# Designing a minibinder against bacterial dUTP diphosphatase

Target, a bacterial dUTP diphosphatase: MDELICPVEGGGTPPTYAHAGDAGADLYSAVDDTLPPRGRKLIPTGVRLALPENHVGLVWPRSGLAVKQGIDTGAGVIDSGYRGEIKILLFNHTDEPHPIKKGDRIAQLLIQKVERVRFTPVDELPPAQRGDGGFGSTGQ

Starting binder, 70 residues: DDDFFRFLFRFFFVLRQFIREYYERGLGNRGDSDDEIVRKARRFFSRRLPEFEEYYEEHPDDDNFFFRFR

Here is the predicted structure of the unmutated complex.
Amino acid sequence: MDELICPVEGGGTPPTYAHAGDAGADLYSAVDDTLPPRGRKLIPTGVRLALPENHVGLVWPRSGLAVKQGIDTGAGVIDSGYRGEIKILLFNHTDEPHPIKKGDRIAQLLIQKVERVRFTPVDELPPAQRGDGGFGSTGQ
Amino acid sequence: DDDFFRFLFRFFFVLRQFIREYYERGLGNRGDSDDEIVRKARRFFSRRLPEFEEYYEEHPDDDNFFFRFR
């Protein structure tokens, strides 16, 4: 059994996977609101998460909302140690106001394993199979 | 799965480009139906994301393809 556990707290609707095999879980609005034309708002979900260690939460748009209604998300990186409310930055790319109702699926959450590294300054990078191959690499 | 994540990242990168072109730069027509918008999105993705055509060929009638990566 390799299922990861992500505790959820708060009064909002917990993230849910709509279909087997979905990469992202739905994130739900905790409020009624309206995105202004060509504007943006930060929308609360009413939930807090304890992501597994060595994982990140990525807040990404719902593809249908993006394609059909011009709604995108802002950068949303959720660290495994973050315990605050999950809030979704939404952008409206249309000239029409976009109503949001409490309980709407407004974004999705992807959980991705990540690595930490120690950044070690050097004077010169190690060689690589491909290098930085630029215009100066053409034969003359 | 690194290959799936790389595809997903590129898919959403192209999605953001589509939003700009369709809603800000004249690819869209006011009054396009959902089906018309999806057809324009499909063409846009097909020309910019090589893996998209392969996936779409495996699911030729899936008008909801874009919802799989919600």

The binder's first helix lies across target strand residues L58, W60, D72 and Q112 and reaches a loop at target H93. Its second helix and C-terminal tail meet the short target helix S63–Q69. Residues belong to the binder unless marked as the target's. All structures and binding outcomes here are computed, not measured.

## Step 1: F9R + F12R

The predicted effect of F9R + F12R, judged against the starting design, is an improvement. R12 keeps the phenylalanine's packing on target W60 and P61, adding a salt bridge to target D72 and a hydrogen bond to the target T73 backbone. R9 only grazes target W60, so R12 is the likelier contributor, though the pose also shifts. Both edits carry forward.

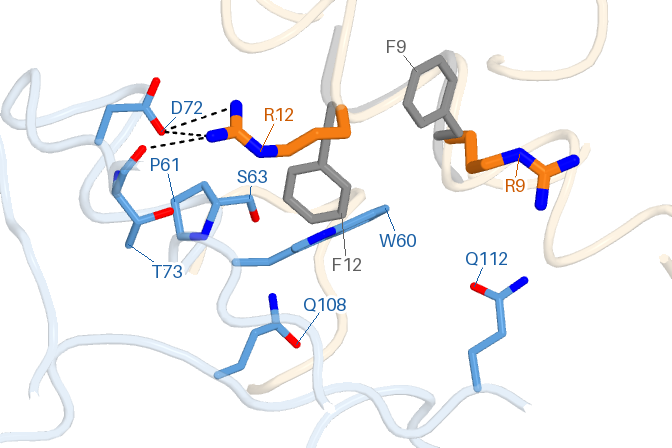
F12R and F9R near target W60, P61, D72 and T73, with old side chains gray, new ones orange and target residues blue. The close-ups each come from a single predicted structure, whose polar contacts are dashed; the text goes by what most predictions agree on, which may be fewer bonds.

## Step 2: F5R + Y23F + I37V

Placed in the best design so far, these edits shift predicted binding very unfavorably. Without a hydroxyl, F23 loses the hydrogen bonds to the backbone of target V67, K68 and Q69, a plausible cost. The shorter V37 leaves target K68, R5 packs on target Q112, and the pose moves.

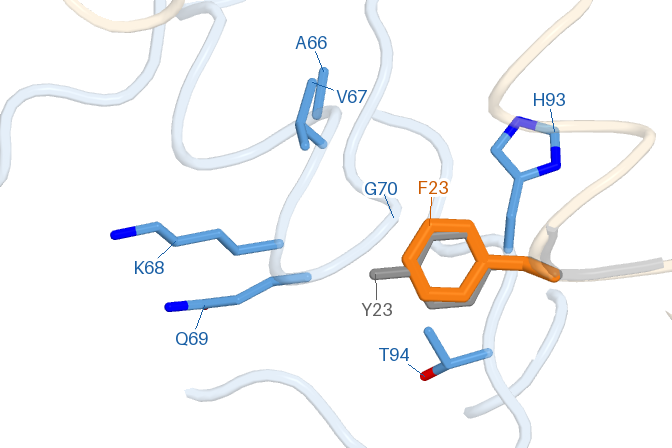
Y23F beside target V67, K68, Q69 and G70.

## Step 3: F5W + R9Y + F69E

This variant is predicted to perform better than the best design so far. On the first helix, glancing contacts become real packing: W5 meets target L110 and Q112, while Y9 covers target L58 and W60 and hydrogen-bonds to target Q112. Large rings seem to suit this mostly nonpolar surface. E69 gives up packing on target S63 and V67. All three edits stay.

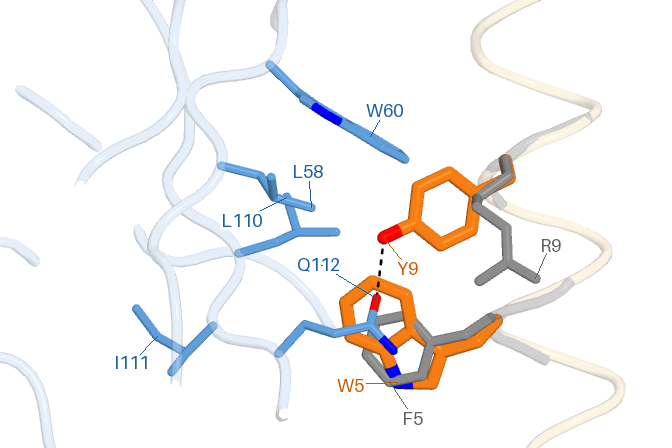
F5W and R9Y against target L58, W60, L110 and Q112.

## Step 4: E24Y + P60G

With E24Y + P60G, the modelled complex seems about as tightly bound. Y24 keeps a hydrogen bond to target H93, adds one to target R38 and packs on both, without evident benefit. Position 60 has no lasting contact either way. Neither edit is kept here.

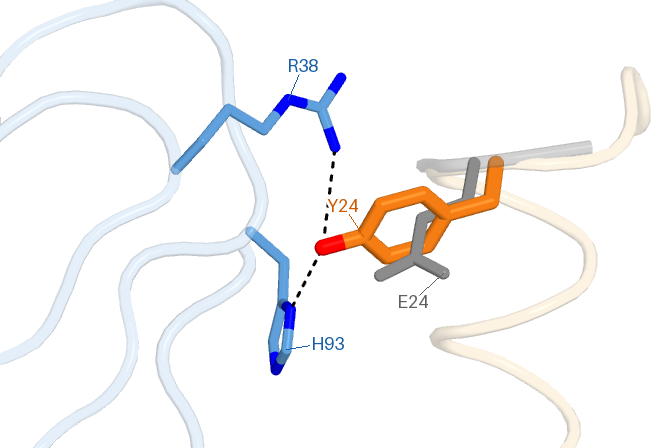
E24Y with target R38 and H93.

## Step 5: L15H + F65N

Judged against the best design so far, L15H + F65N confers greatly diminished predicted binding. H15 trades packing on target A66 for a hydrogen bond to the target S63 backbone. In the tail, N65 abandons target W60, Q108 and L110, and neighboring N64 loses hydrogen bonds. Lost nonpolar contact may explain the drop.

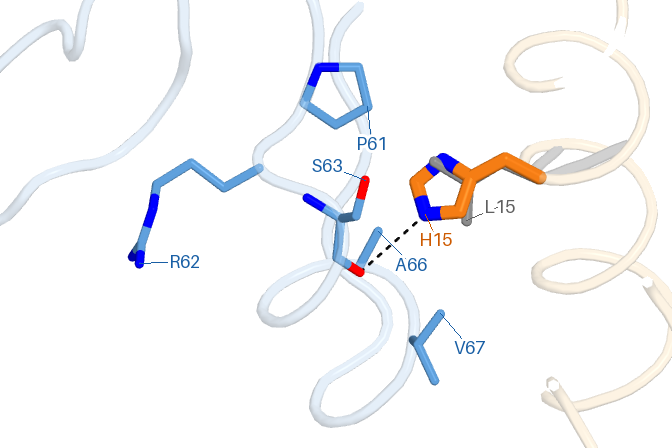
L15H near target P61, S63 and A66.

## Step 6: W5S + F11A + R12Y

The predicted effect is a large reduction in binding. The small S5 and A11 lose the packing their rings had on target L110 and Q112 and on target S63, respectively. Y12 still packs on target W60 and P61 but lacks arginine's bonds to target D72 and T73.

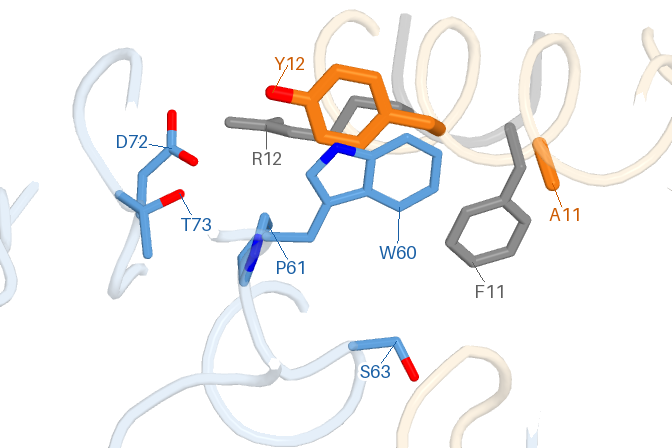
R12Y and F11A near target W60, S63, D72 and T73.

## Step 7: Y9W + E24Y + F66Q

These edits shift predicted binding favorably. W9 packs on target L58 and W60 and retains the hydrogen bond to target Q112. Nearby, W5 gains target L58 and I111 and F4 gains target A23, suggesting a snugger aromatic cluster. Y24 adds packing on target H93, while Q66 loses a backbone bond to target S63. All three carry forward, their shares unresolved.

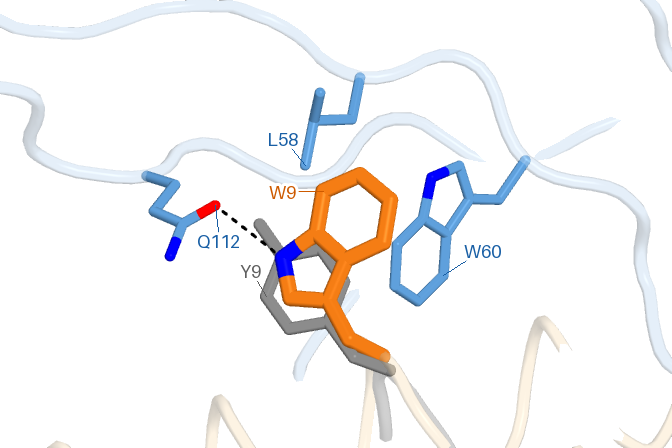
Y9W against target L58, W60 and Q112.

## Step 8: F4L + A41I + D63E

This variant is predicted to perform far worse than the best design so far. L4 loses target A23, and the bulkier I41 meets target V67, as alanine did. E63 gains salt bridges to target R62 and R105 but sits near the like-charged target D26. Hydrogen bonds from W9 and R12 also vanish, perhaps outweighing the new bridges.

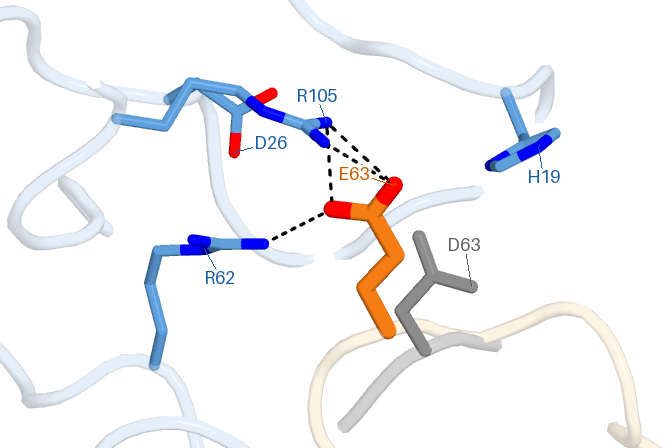
D63E among target D26, R62 and R105.

## Step 9: L15Y + D34E

With L15Y + D34E, the modelled complex seems much more loosely bound. Y15 extends leucine's packing to target V67, and E34 adds a salt bridge to target K68. These gains do not explain the result, though F4 and Y23 each lose a packing contact, hinting that the larger ring disturbs the helix's seating.

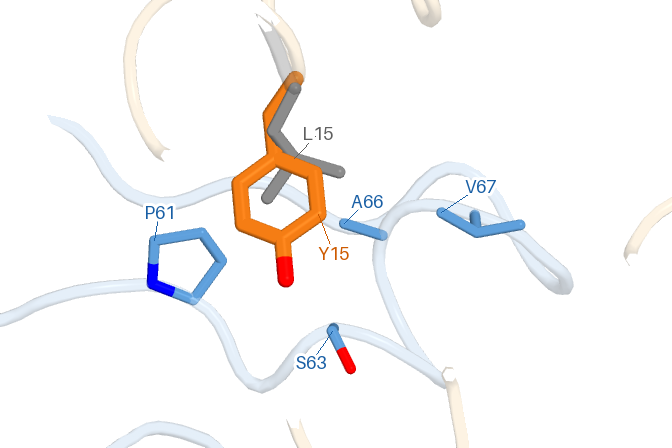
L15Y against target P61, S63, A66 and V67.

## Step 10: W5Q + F11Y + E69M

This combination confers sharply diminished predicted binding. Q5 hydrogen-bonds to target Q112 but uncovers target L58, L110 and I111, and Y11 scarcely reaches target S63. E69 has by now settled against target G64, L65 and K68, with hydrogen bonds to target R62 and Q69; M69 keeps none of this.

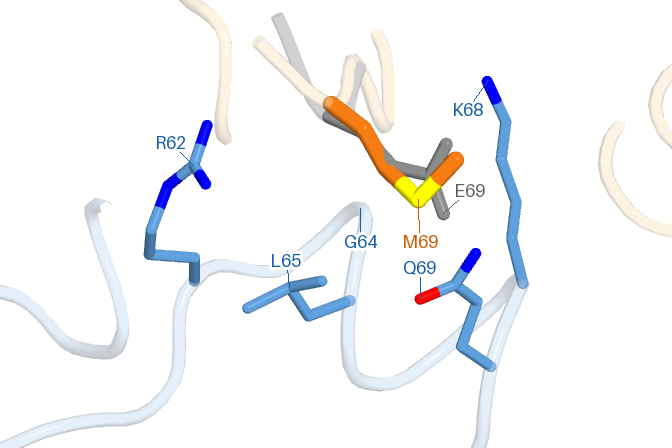
E69M near target R62, G64, L65, K68 and Q69.

## Step 11: L15Y + I19L

The predicted effect is a steep reduction in binding. Y15 adds a hydrogen bond to the target R62 backbone, and L19 swaps target H93 for target A66. Farther along the helix, F4, W5 and F11 each lose packing, again consistent with a poorly accommodated tyrosine.

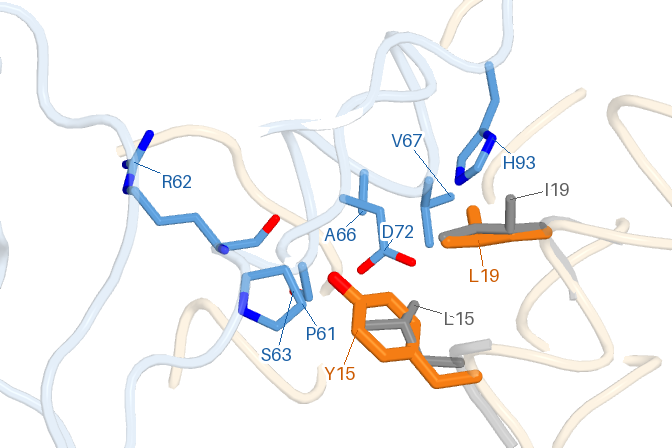
L15Y and I19L near target R62, A66, D72 and H93.

## Step 12: R16F + Y24R + F67V

These edits shift predicted binding very unfavorably. F16 cannot replace the salt bridge to target D72, R24 leaves target H93, and V67 in the binder's tail loses the ring's packing on target S63 and V67. With three footholds gone, the pose changes.

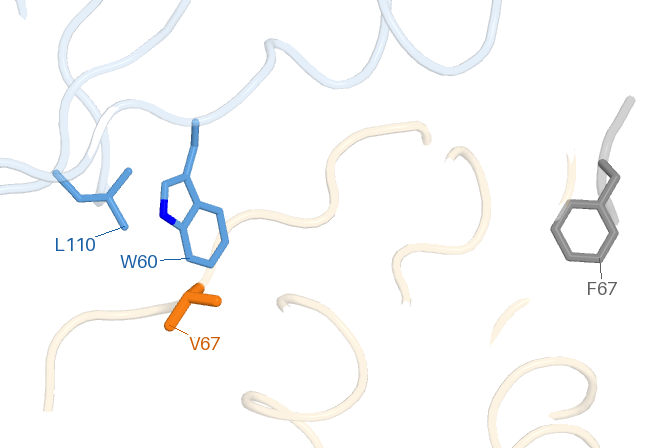
F67V with target W60 and L110, the old binder laid onto the new pose.

## Step 13: L15F + N64S

This variant is predicted to perform much worse than the best design so far. F15 reaches target V67, but F11 and I19, on either side, lose packing, so the ring may be too bulky. S64 keeps a hydrogen bond to target Q108 but loses packing and one bond at target S63.

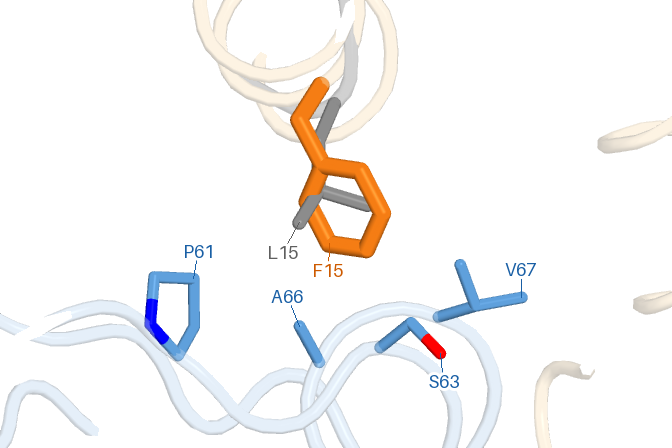
L15F against target P61, S63, A66 and V67.

## Step 14: W5F + Y24E + E69F

With these edits, the modelled complex seems more loosely bound. F5 merely brushes the strands that tryptophan covered. E24 keeps its hydrogen bond to target H93 without the packing, and F69 retains target R62, G64 and L65 but loses target K68 and Q69. Each edit thins the interface.

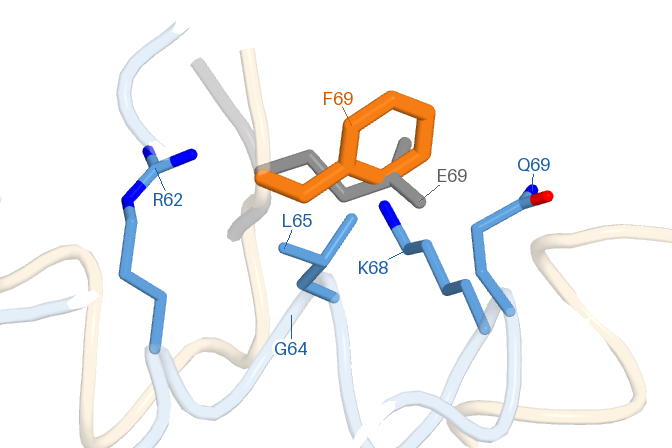
E69F beside target G64, L65, K68 and Q69.

## Step 15: R12H + L15R + F67E

This combination confers diminished predicted binding. H12 keeps only target W60, probably being too short and too weakly charged to engage target D72. R15 preserves leucine's packing and hydrogen-bonds to target S63, E67 trades packing for a salt bridge to target K68, and the pose shifts.

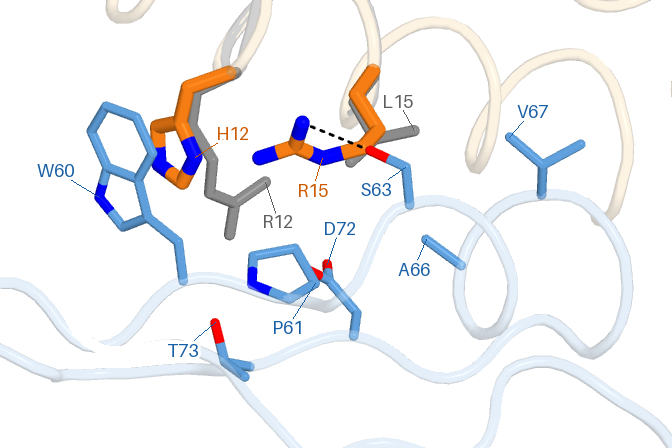
L15R and R12H near target W60, S63, A66 and D72.

## Step 16: L15E + Y23H + R70N

The predicted effect is a reduction in binding. E15 keeps only target A66, and H23 loses tyrosine's hydrogen bonds to the backbone of target V67 through G70. N70 removes a like-charge pairing with target R105, evidently too little to compensate.

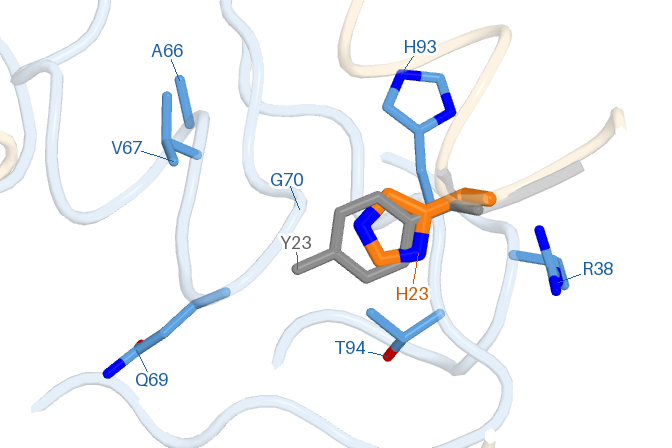
Y23H near target V67, Q69, G70 and H93.

## Step 17: I19W + R30K + D61I

These edits shift predicted binding very unfavorably. W19 adds packing on target P61 and A66 and bonds to the latter's backbone, but the pose moves and W5, L15 and Y23 each lose a contact, suggesting crowding. K30 and I61 lose only faint contacts, with target D95 and H19 respectively.

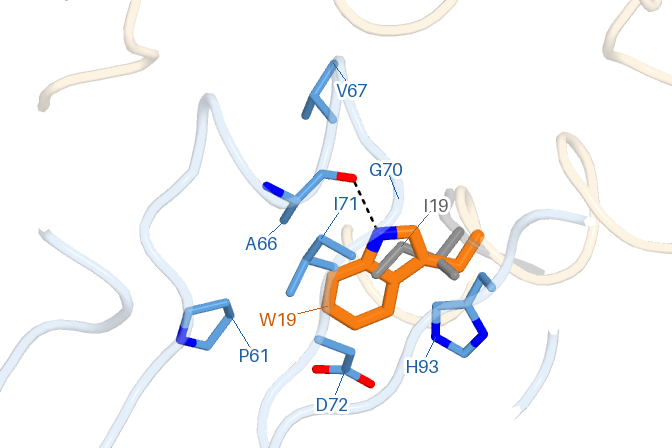
I19W among target P61, A66, D72 and H93.

## Step 18: E69Y + R70Q

This variant is predicted to perform on par with the best design so far. Y69 reproduces glutamate's contacts, including the hydrogen bond to target Q69, so a negative charge appears unnecessary. Q70 keeps its backbone bond to target R105 and sheds the like-charge pairing, without visible gain. Neither edit is kept.

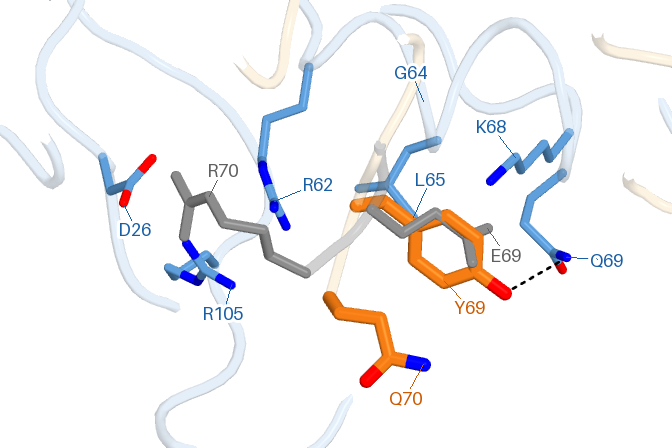
E69Y and R70Q near target R62, L65, Q69 and R105.

## The resulting design

The overall best comes from step 7 and carries F5W + F9W + F12R + E24Y + F66Q + F69E. It is predicted to bind far better than the start, with a confidently modelled interface.

Final sequence: DDDFWRFLWRFRFVLRQFIREYYYRGLGNRGDSDDEIVRKARRFFSRRLPEFEEYYEEHPDDDNFQFRER

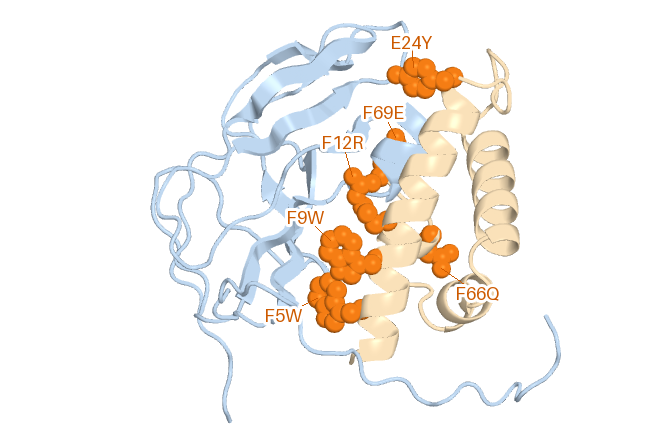
The final complex, with the target pale blue, the binder pale orange and side chains that differ from the start as orange spheres.

## What this target wants

Because edits came in groups, these preferences are inferences. The predictions favor a first helix with tryptophans at 5 and 9 over target L58, W60, L110 and Q112, supported by F4 and F11. They favor arginines at 12 and 16 facing target D72, and a tyrosine at 23 whose hydroxyl reaches the backbone at the end of the short target helix. In the tail, they favor keeping N64 and F67, and a hydrogen-bonding glutamate or tyrosine at 69.

Positions 15 and 19 appear to want medium aliphatic side chains: every variant replacing L15 or I19 is predicted to bind worse. The predictions argue against bulky rings there, against shrinking the aromatic cluster, and against accepting a new salt bridge at the cost of established contacts.